Minibinder design against a Streptomyces antibiotic biosynthesis monooxygenase family protein

Target sequence: MPMDSQPVNAPDSSVTFINIFEIAAEHVDAFVTQWEQRAALLSTKPGFLDSQLHRARSSQSRFQLVNVSHWESQEAWEAATADTEFQERTRAAREAPQTPITSSPGLYDVAAEFSA

Starting design, a minibinder of 64 residues: SYDFTPEVKGLAERFTRALVAGDEEALESFSEEELEEIIPYFDAHQNWGAMMRAERLLEKARRR

Predicted complex (target, then binder):
């Protein structure tokens, strides 16, 4: 959530982070558990707004998980994800003996928006 | 997996410290060649924040 006292609107500088995961469906539950622990740390960092991890409704989807998170700025996201403790947890998850996972991270701006 | 030299690891560690500290002057001091060397390091370690900052600085350096 943007700070109430900011005359320069944080939404003008805000970014959306999306990470798309290819992982075998039978490994999704374990990944979600591990992801929650890393997300909890990330949620304490300056500029974090929110994060959701979406799981596919079909086990046949190539992309079983999609993370969508929002940050006050790209700089805030860059610093938060470079944090030493966060990097240690990410390394530990990557090195655990388990099924390969491919992630496709990126930063986005809203290009179009509609609501009901 | 890619093996990185101690020199590249040292550069990446210095870059990361500057990034976390918000030290823009230190970040701007990295040369094009140094940025090209550390980007693969950050990618391999899934440090995408550092990777993307290094990529942005590299693009800036190439426009000069």
């Amino acid at each position: 959530m943007p700070m109430d006292s900011q005359p320069v609107n944080a939404p003008d500088s805000s970014v959306t982070f999306i990470n798309i995961f290819e992982i075998a469906a039978e490994h999704v539950d374990a990944f979600v558990t591990q992801w929650e622990q890393r997300a909890a740390l990330l949620s304490t960092k300056p500029g974090f707004l929110d994060s959701q991890l979406h799981r596919a409704r079909s086990s046949q989807s190539r992309f079983q998980l999609v993370n969508v998170s929002h940050w006050e700025s790209q700089e805030a996201w860059e610093a938060a994800t470079a944090d030493t403790e966060f990097q240690e947890r990410t390394r530990a998850a990557r090195e655990a003996p388990q099924t390969p996972i491919t992630s496709s991270p990126g930063l986005y701006d809203v290009a179009a928006e509609f609501s009901a | 997996s890619y093996d990185f030299t101690p020199e590249v690891k040292g550069l990446a560690e210095r870059f990361t410290r500057a990034l976390v500290a918000g030290d823009e002057e230190a970040l701007e001091s990295f040369s094009e060649e140094e940025l090209e060397e550390i980007i693969p390091y950050f990618d391999a370690h899934q440090n995408w924040g550092a990777m993307m900052r290094a990529e942005r600085l590299l693009e800036k350096a190439r426009r000069r």

The site centres on a helical stretch of the target running from Q74 to A82, with Q87 and R94 further along the chain and the strand residue P105 nearby. It mixes acidic side chains, E75 and E78, with nonpolar surface at W77 and A82. The starting binder meets it with L19 and V20 from helix 1, H45 from helix 3, Q46 and N47 from the following loop, and W48, G49, M52, R53 and R56 from helix 4.

All structures and outcomes here are computed predictions, and none has been measured. Every mutation is in the binder, and each variant is built on, and compared with, the best design so far.

Variant 1. R53→H ranks much lower than the starting design. In helix 4, R53 lies against the target's E78 and forms a salt bridge with it. With histidine there, the complex has no reliable predicted arrangement. Histidine is shorter than arginine and mostly uncharged at neutral pH, so it probably supplies neither the reach nor the charge that suits this glutamate. R53 stays.

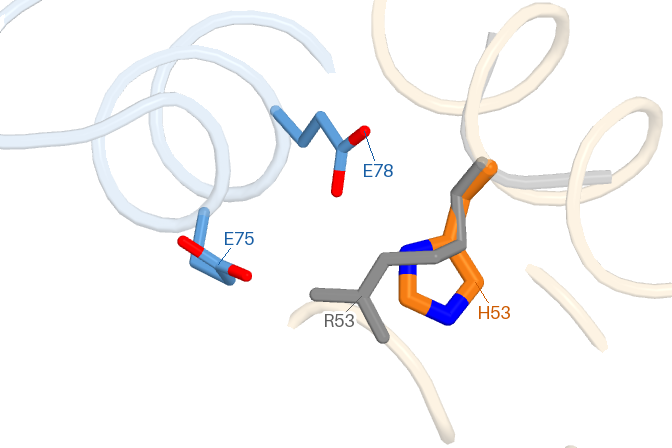
R53→H beside target E75 and E78, with the old side chain in gray, the new one in orange and the target's residues in blue. The close-ups each come from a single predicted structure, whose polar contacts are dashed; only those that persist from model to model count as bonds in the text.

Variant 2. R56→H is predicted to bind worse, though the drop is smaller than at position 53. R56 sits one turn further along helix 4, where it rests on the target's Q74 and pairs with the charges of both E75 and E78. The histidine variant cannot be placed on the target with confidence. The likely cost is again the loss of a long, positive side chain facing an acidic patch, and the arginine is kept.

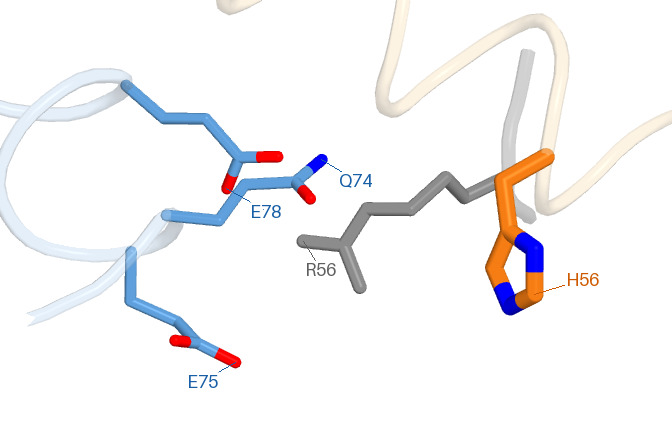
R56→H with target Q74, E75 and E78.

Variant 3. D3→N is predicted to be tolerated, ranking about level with the starting design. Position 3 lies in a loop near the binder's N terminus, and neither aspartate nor asparagine makes a lasting contact with the target. Removing a negative charge this far from the site seems to matter little. The mutation is not carried forward.

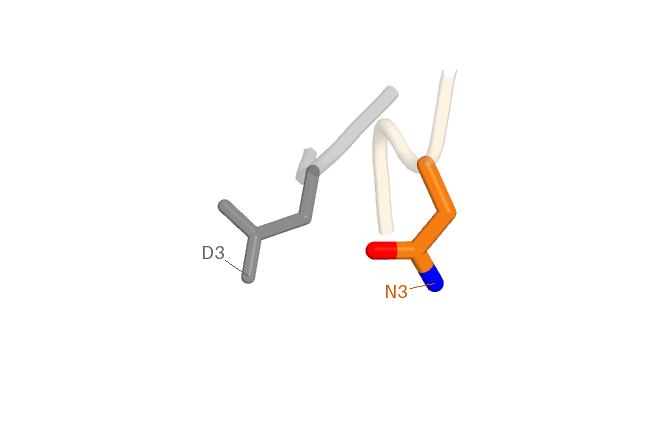
D3→N, with no target residue near enough to be drawn.

Variant 4. Q46→E and G49→L together are predicted to be very damaging. Beforehand, Q46 in the loop leans on the target's R94, and G49, near the start of helix 4, makes a backbone hydrogen bond with the target's T81. Afterwards no dependable binding mode emerges. A glutamate might be expected to suit a neighbouring arginine, whereas a leucine needs room that glycine's close approach may not leave. That makes crowding a plausible cause, but this pair cannot separate the two mutations. Both are dropped.

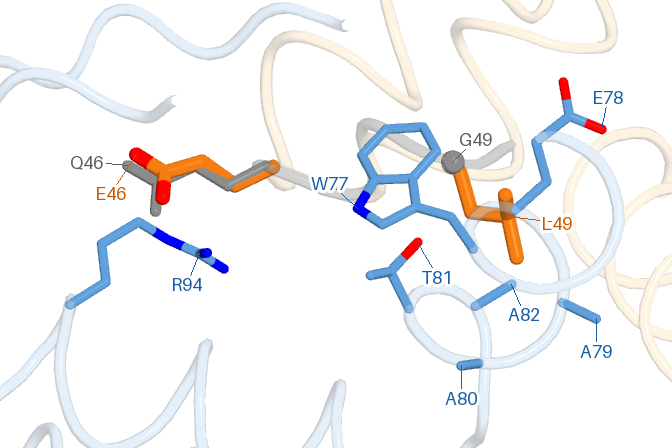
Q46→E and G49→L, overlaid on the earlier design's pose, with target residues W77 to A82 and R94.

Variant 5. M51→E ranks higher and becomes the best design so far. Although position 51 belongs to helix 4, neither the methionine nor the glutamate is in steady contact with the target, so direct contacts do not explain the gain. An effect on the binder's own helix or surface charge is possible. E51 is carried forward.

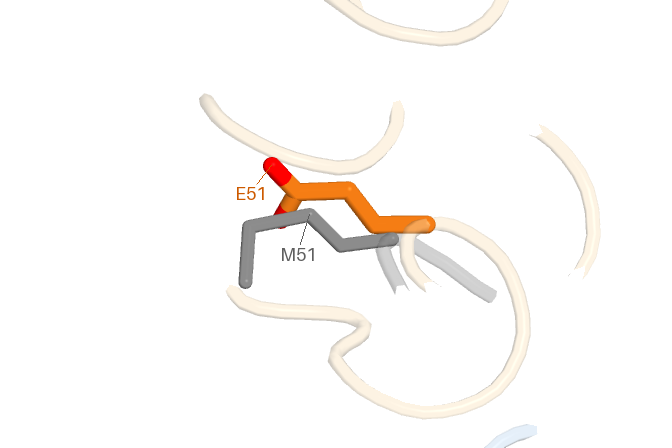
M51→E, with no target residue within drawing range.

Variant 6. With L19→F, predicted binding is much worse. L19 reaches from helix 1 to pack against the target's E78 and A82, and the phenylalanine variant has no trustworthy placement. Both side chains are hydrophobic, which suggests that shape matters here: a large, flat ring may not fit where the branched leucine does. L19 is retained.

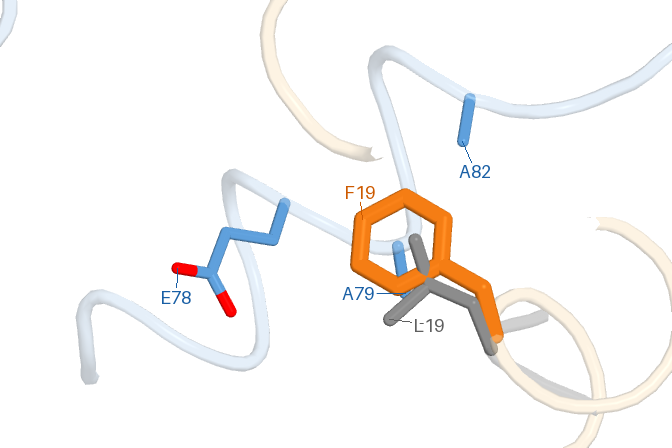
L19→F, superimposed on the earlier design's pose, near target E78, A79 and A82.

Variant 7. The pair L19→K and R53→E ranks far below the best design so far. The original residues both touch the target's E78, the leucine by packing and the arginine also through its salt bridge, and without them the prediction settles on no convincing complex. A glutamate at 53 would face a like charge, while a lysine at 19 would bring a charge to the nonpolar contact with the target's A82. Either could account for the result, and neither is kept.

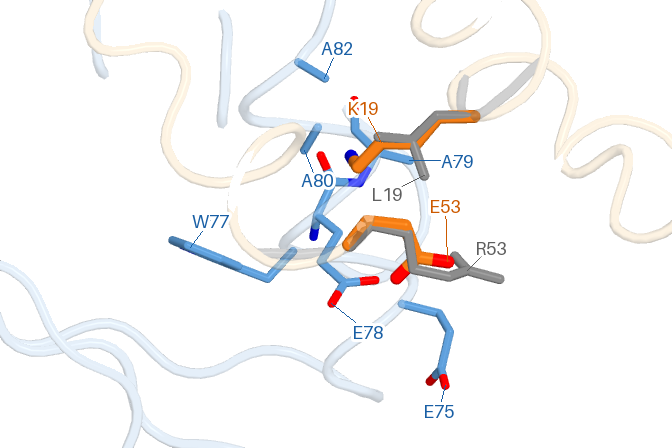
L19→K and R53→E, placed in the earlier design's pose, with target E75, W77 to A80 and A82.

Variant 8. L19→E is also predicted to be very damaging. The leucine's packing on target E78 and A82 gives way to an uncertain binding mode. Glutamate is roughly comparable in length, but it would put a carboxylate beside the target's own E78 and remove the hydrophobic cover from A82. Repulsion and the cost of burying a charge are both reasonable explanations. The leucine stays.

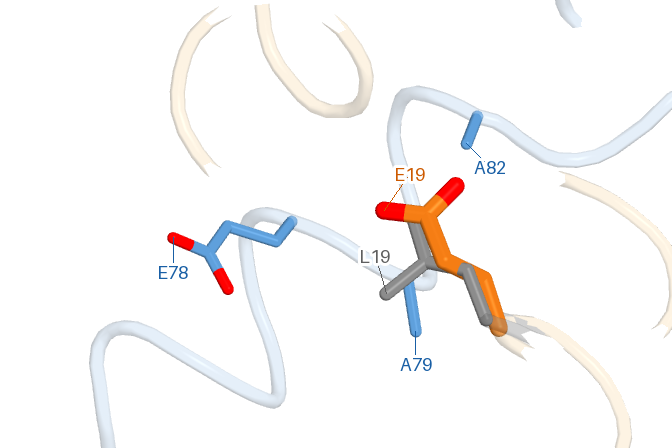
L19→E, set onto the earlier design's pose, beside target E78, A79 and A82.

Variant 9. Combining W48→F with R56→Q gives a much lower rank. In the best design so far, W48 spreads across the target's F17, N19, W77 and P105, while R56 contacts the target's Q74 and forms salt bridges to E75 and E78. The double mutant yields no reliable complex. Phenylalanine offers less ring surface than tryptophan, and glutamine has no charge to pair with the glutamates. Each may weaken a different part of the interface, though their shares are unknown. Both are set aside.

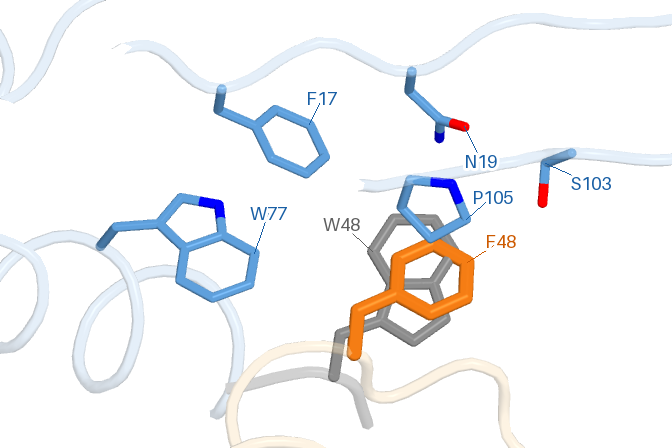
W48→F with target F17, N19, W77, S103 and P105.

Variant 10. D43→K with A44→D is predicted to be advantageous, and this variant becomes the best design so far. Both positions are in helix 3, and neither holds a contact with the target before or after. Elsewhere, W48 stops touching the target's N19, so that contact appears dispensable. The contacts offer no explanation for the improvement, and it cannot be assigned to either mutation alone. K43 and D44 go forward along with E51.

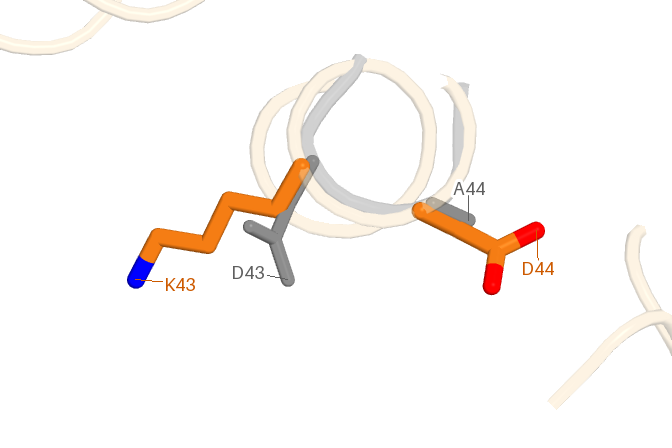
D43→K and A44→D, with no target residue close enough to show.

Variant 11. L19→K, this time alone, ranks much lower. The leucine now packs on the target's A79 as well as E78 and A82, and the lysine variant has no well-defined position on the target. A positive charge might seem a good match for E78, but this mutation is harmful even with R53 intact. Taken with phenylalanine and glutamate, it suggests that position 19 needs a moderately sized aliphatic side chain against the target's alanines. L19 remains.

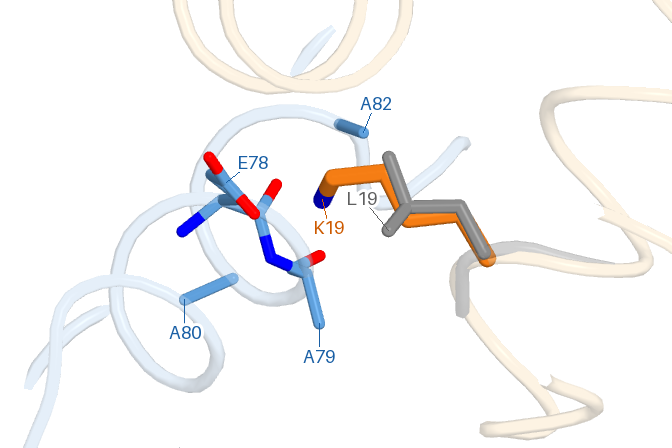
L19→K, overlaid on the earlier design's pose, with target E78, A79, A80 and A82.

Variant 12. R53→W is predicted to bind much worse. Arginine both packs on the target's E78 and neutralizes it, whereas the tryptophan variant cannot be confidently positioned. Tryptophan has ample surface for packing, but it is rigid and uncharged. As with histidine, a ring seems a poor substitute for a flexible chain ending in a positive group, and R53 is kept.

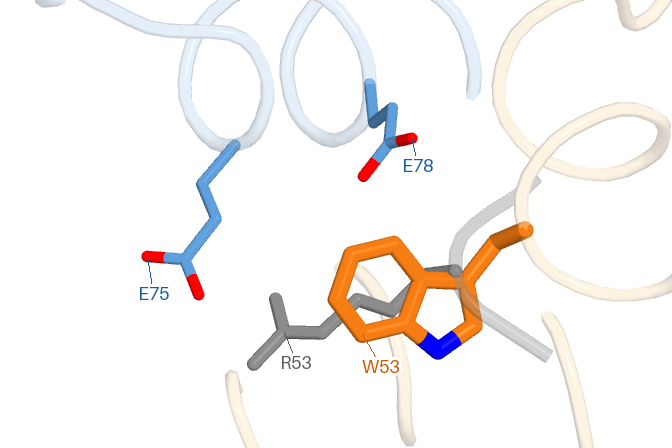
R53→W next to target E75 and E78.

Variant 13. W48→I brings a large fall in rank. Isoleucine still touches the target's W77 and P105 but no longer reaches F17. The changes extend further: binder T16 and N47 both lose their packing on the target's A82, and G49 loses its backbone hydrogen bond with the target's T81. The broad indole ring therefore seems to help seat the neighbouring parts of the binder as well as cover its own patch. W48 stays.

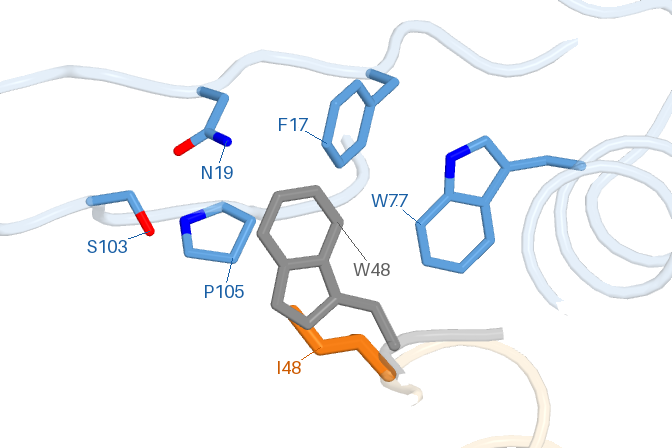
W48→I among target F17, N19, W77, S103 and P105.

Variant 14. H45→F leaves the ranking essentially unchanged. This helix 3 residue makes a backbone hydrogen bond with the target's R94, which survives the swap, as is reasonable for a bond that need not involve the histidine ring. Phenylalanine also packs on the target's R91, but the added contact brings no clear predicted benefit. The best design so far keeps H45.

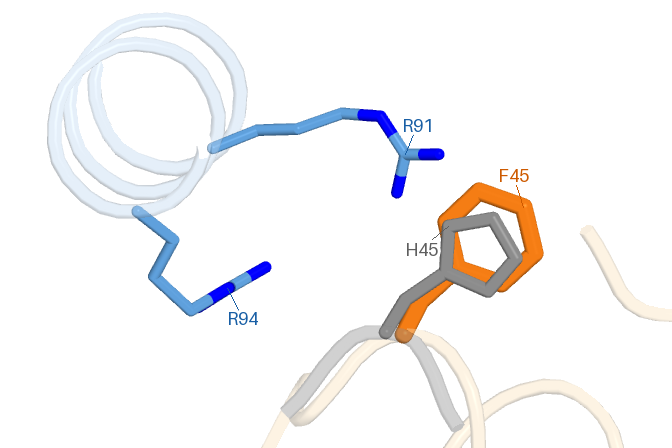
H45→F with target R91 and R94.

Variant 15. Together, N47→K and R53→K are predicted to bind much worse. In the loop, N47 packs on the target's A82 and Q87, while lysine retains only Q87. At position 53, lysine still lies against the target's E78 but does not form the salt bridge. Binder T16 also loses touch with the target's A82. Positive charge alone thus does not preserve the pairing in this model, perhaps because lysine lacks arginine's reach and broad hydrogen-bonding tip. The loss in rank could stem from either mutation, and both are discarded.

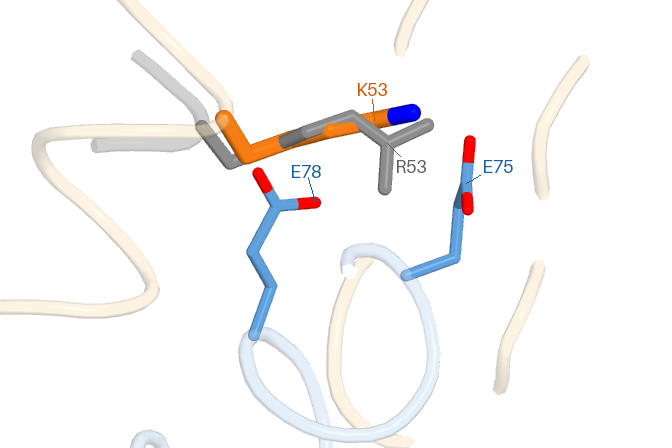
R53→K beside target E75 and E78.

Variant 16. G49→S ranks far lower. Glycine allows a backbone hydrogen bond with the target's T81, and with serine the predicted complex becomes unreliable. Even this small side chain may be enough to hold helix 4 away from the target's helix. The same reading fits the leucine in variant 4, and here the effect belongs to position 49 alone. G49 is retained.

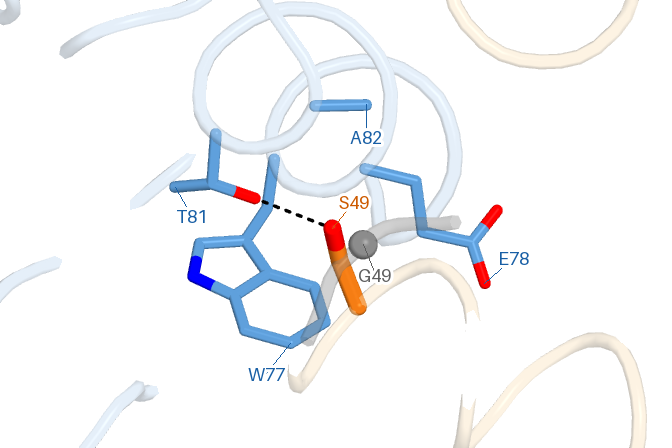
G49→S with target W77, E78, T81 and A82.

Variant 17. A50→E is predicted to be very damaging. The alanine, in helix 4, only grazes the target's E78 and A82, yet the glutamate variant finds no credible binding mode. A light contact need not mean spare room: a longer, negative side chain could crowd the interface or be repelled by E78. The alanine is kept.

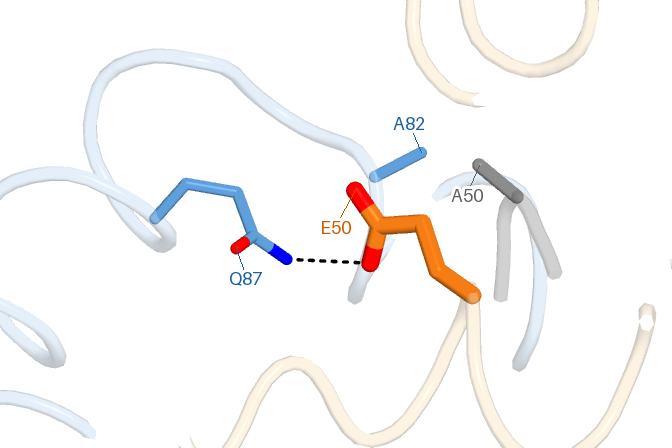
A50→E near target A82 and Q87.

Variant 18. M52→S is predicted to bind better and becomes the best design so far. Methionine packs on the target's W77 and L107. Serine gives up those contacts, but hydrogen-bonds to the target's Q74 and E78 and lies against E78. Its neighbour R53 also gains a backbone hydrogen bond with that glutamate. A small hydroxyl side chain may let helix 4 settle more snugly on this polar part of the site, outweighing the lost hydrophobic packing. S52 is carried forward.

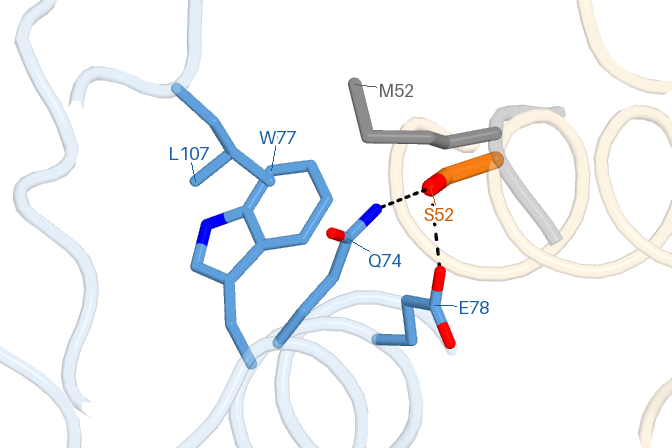
M52→S with target Q74, W77, E78 and L107.

Variant 19. R56→Y ranks much lower. The arginine's packing on target Q74 and its salt bridges to E75 and E78 all disappear, and tyrosine makes no stable contact in their place. Binder L19 also comes away from the target's A79. Like histidine and glutamine, tyrosine lacks a dependable positive charge, which is probably what this acidic patch calls for. R56 stays.

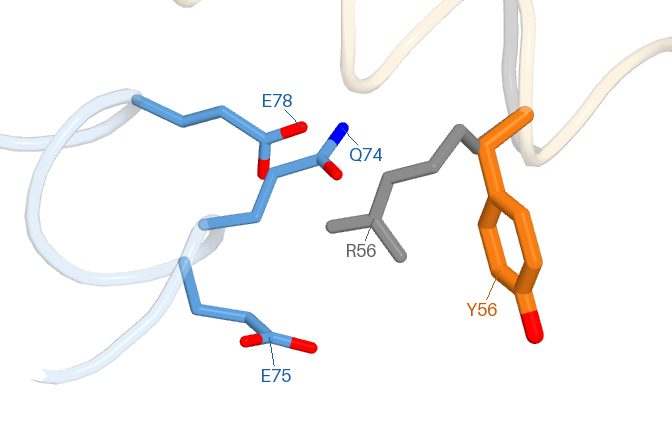
R56→Y facing target Q74, E75 and E78.

The best design overall is variant 18, which carries D43→K, A44→D, M51→E and M52→S. It ranks far above the starting design, and its interface is predicted with confidence.

Final sequence: SYDFTPEVKGLAERFTRALVAGDEEALESFSEEELEEIIPYFKDHQNWGAESRAERLLEKARRR

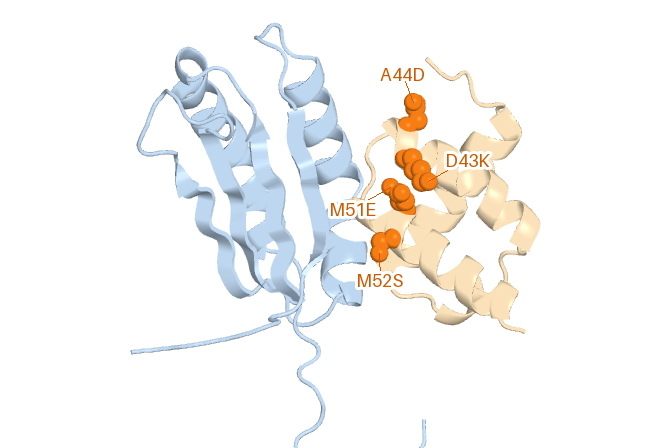
The whole final complex, with the target in pale blue, the binder in pale orange and the side chains that differ from the start as orange spheres.

For this target, the predictions favor an interface built around binder helix 4 and supported by helix 1. Arginines at 53 and 56 meet the target's E75 and E78, and a small polar serine at 52 bonds to the target's Q74 and E78. Tryptophan at 48 covers the target's F17, W77 and P105. Glycine at 49 and alanine at 50 appear to permit a close approach around the target's T81 and A82. Leucine at 19 packs on the target's E78, A79 and A82, with binder T16, V20 and N47 also gathered at A82 and binder Q46 bonding to the target's R94. Away from direct contact, the models prefer E51 and the K43 and D44 pair, for reasons that remain unclear.

The predictions argue against rings in place of either arginine, a ring or a charge at 19, a smaller aliphatic residue at 48, a side chain at 49 and a long acidic one at 50.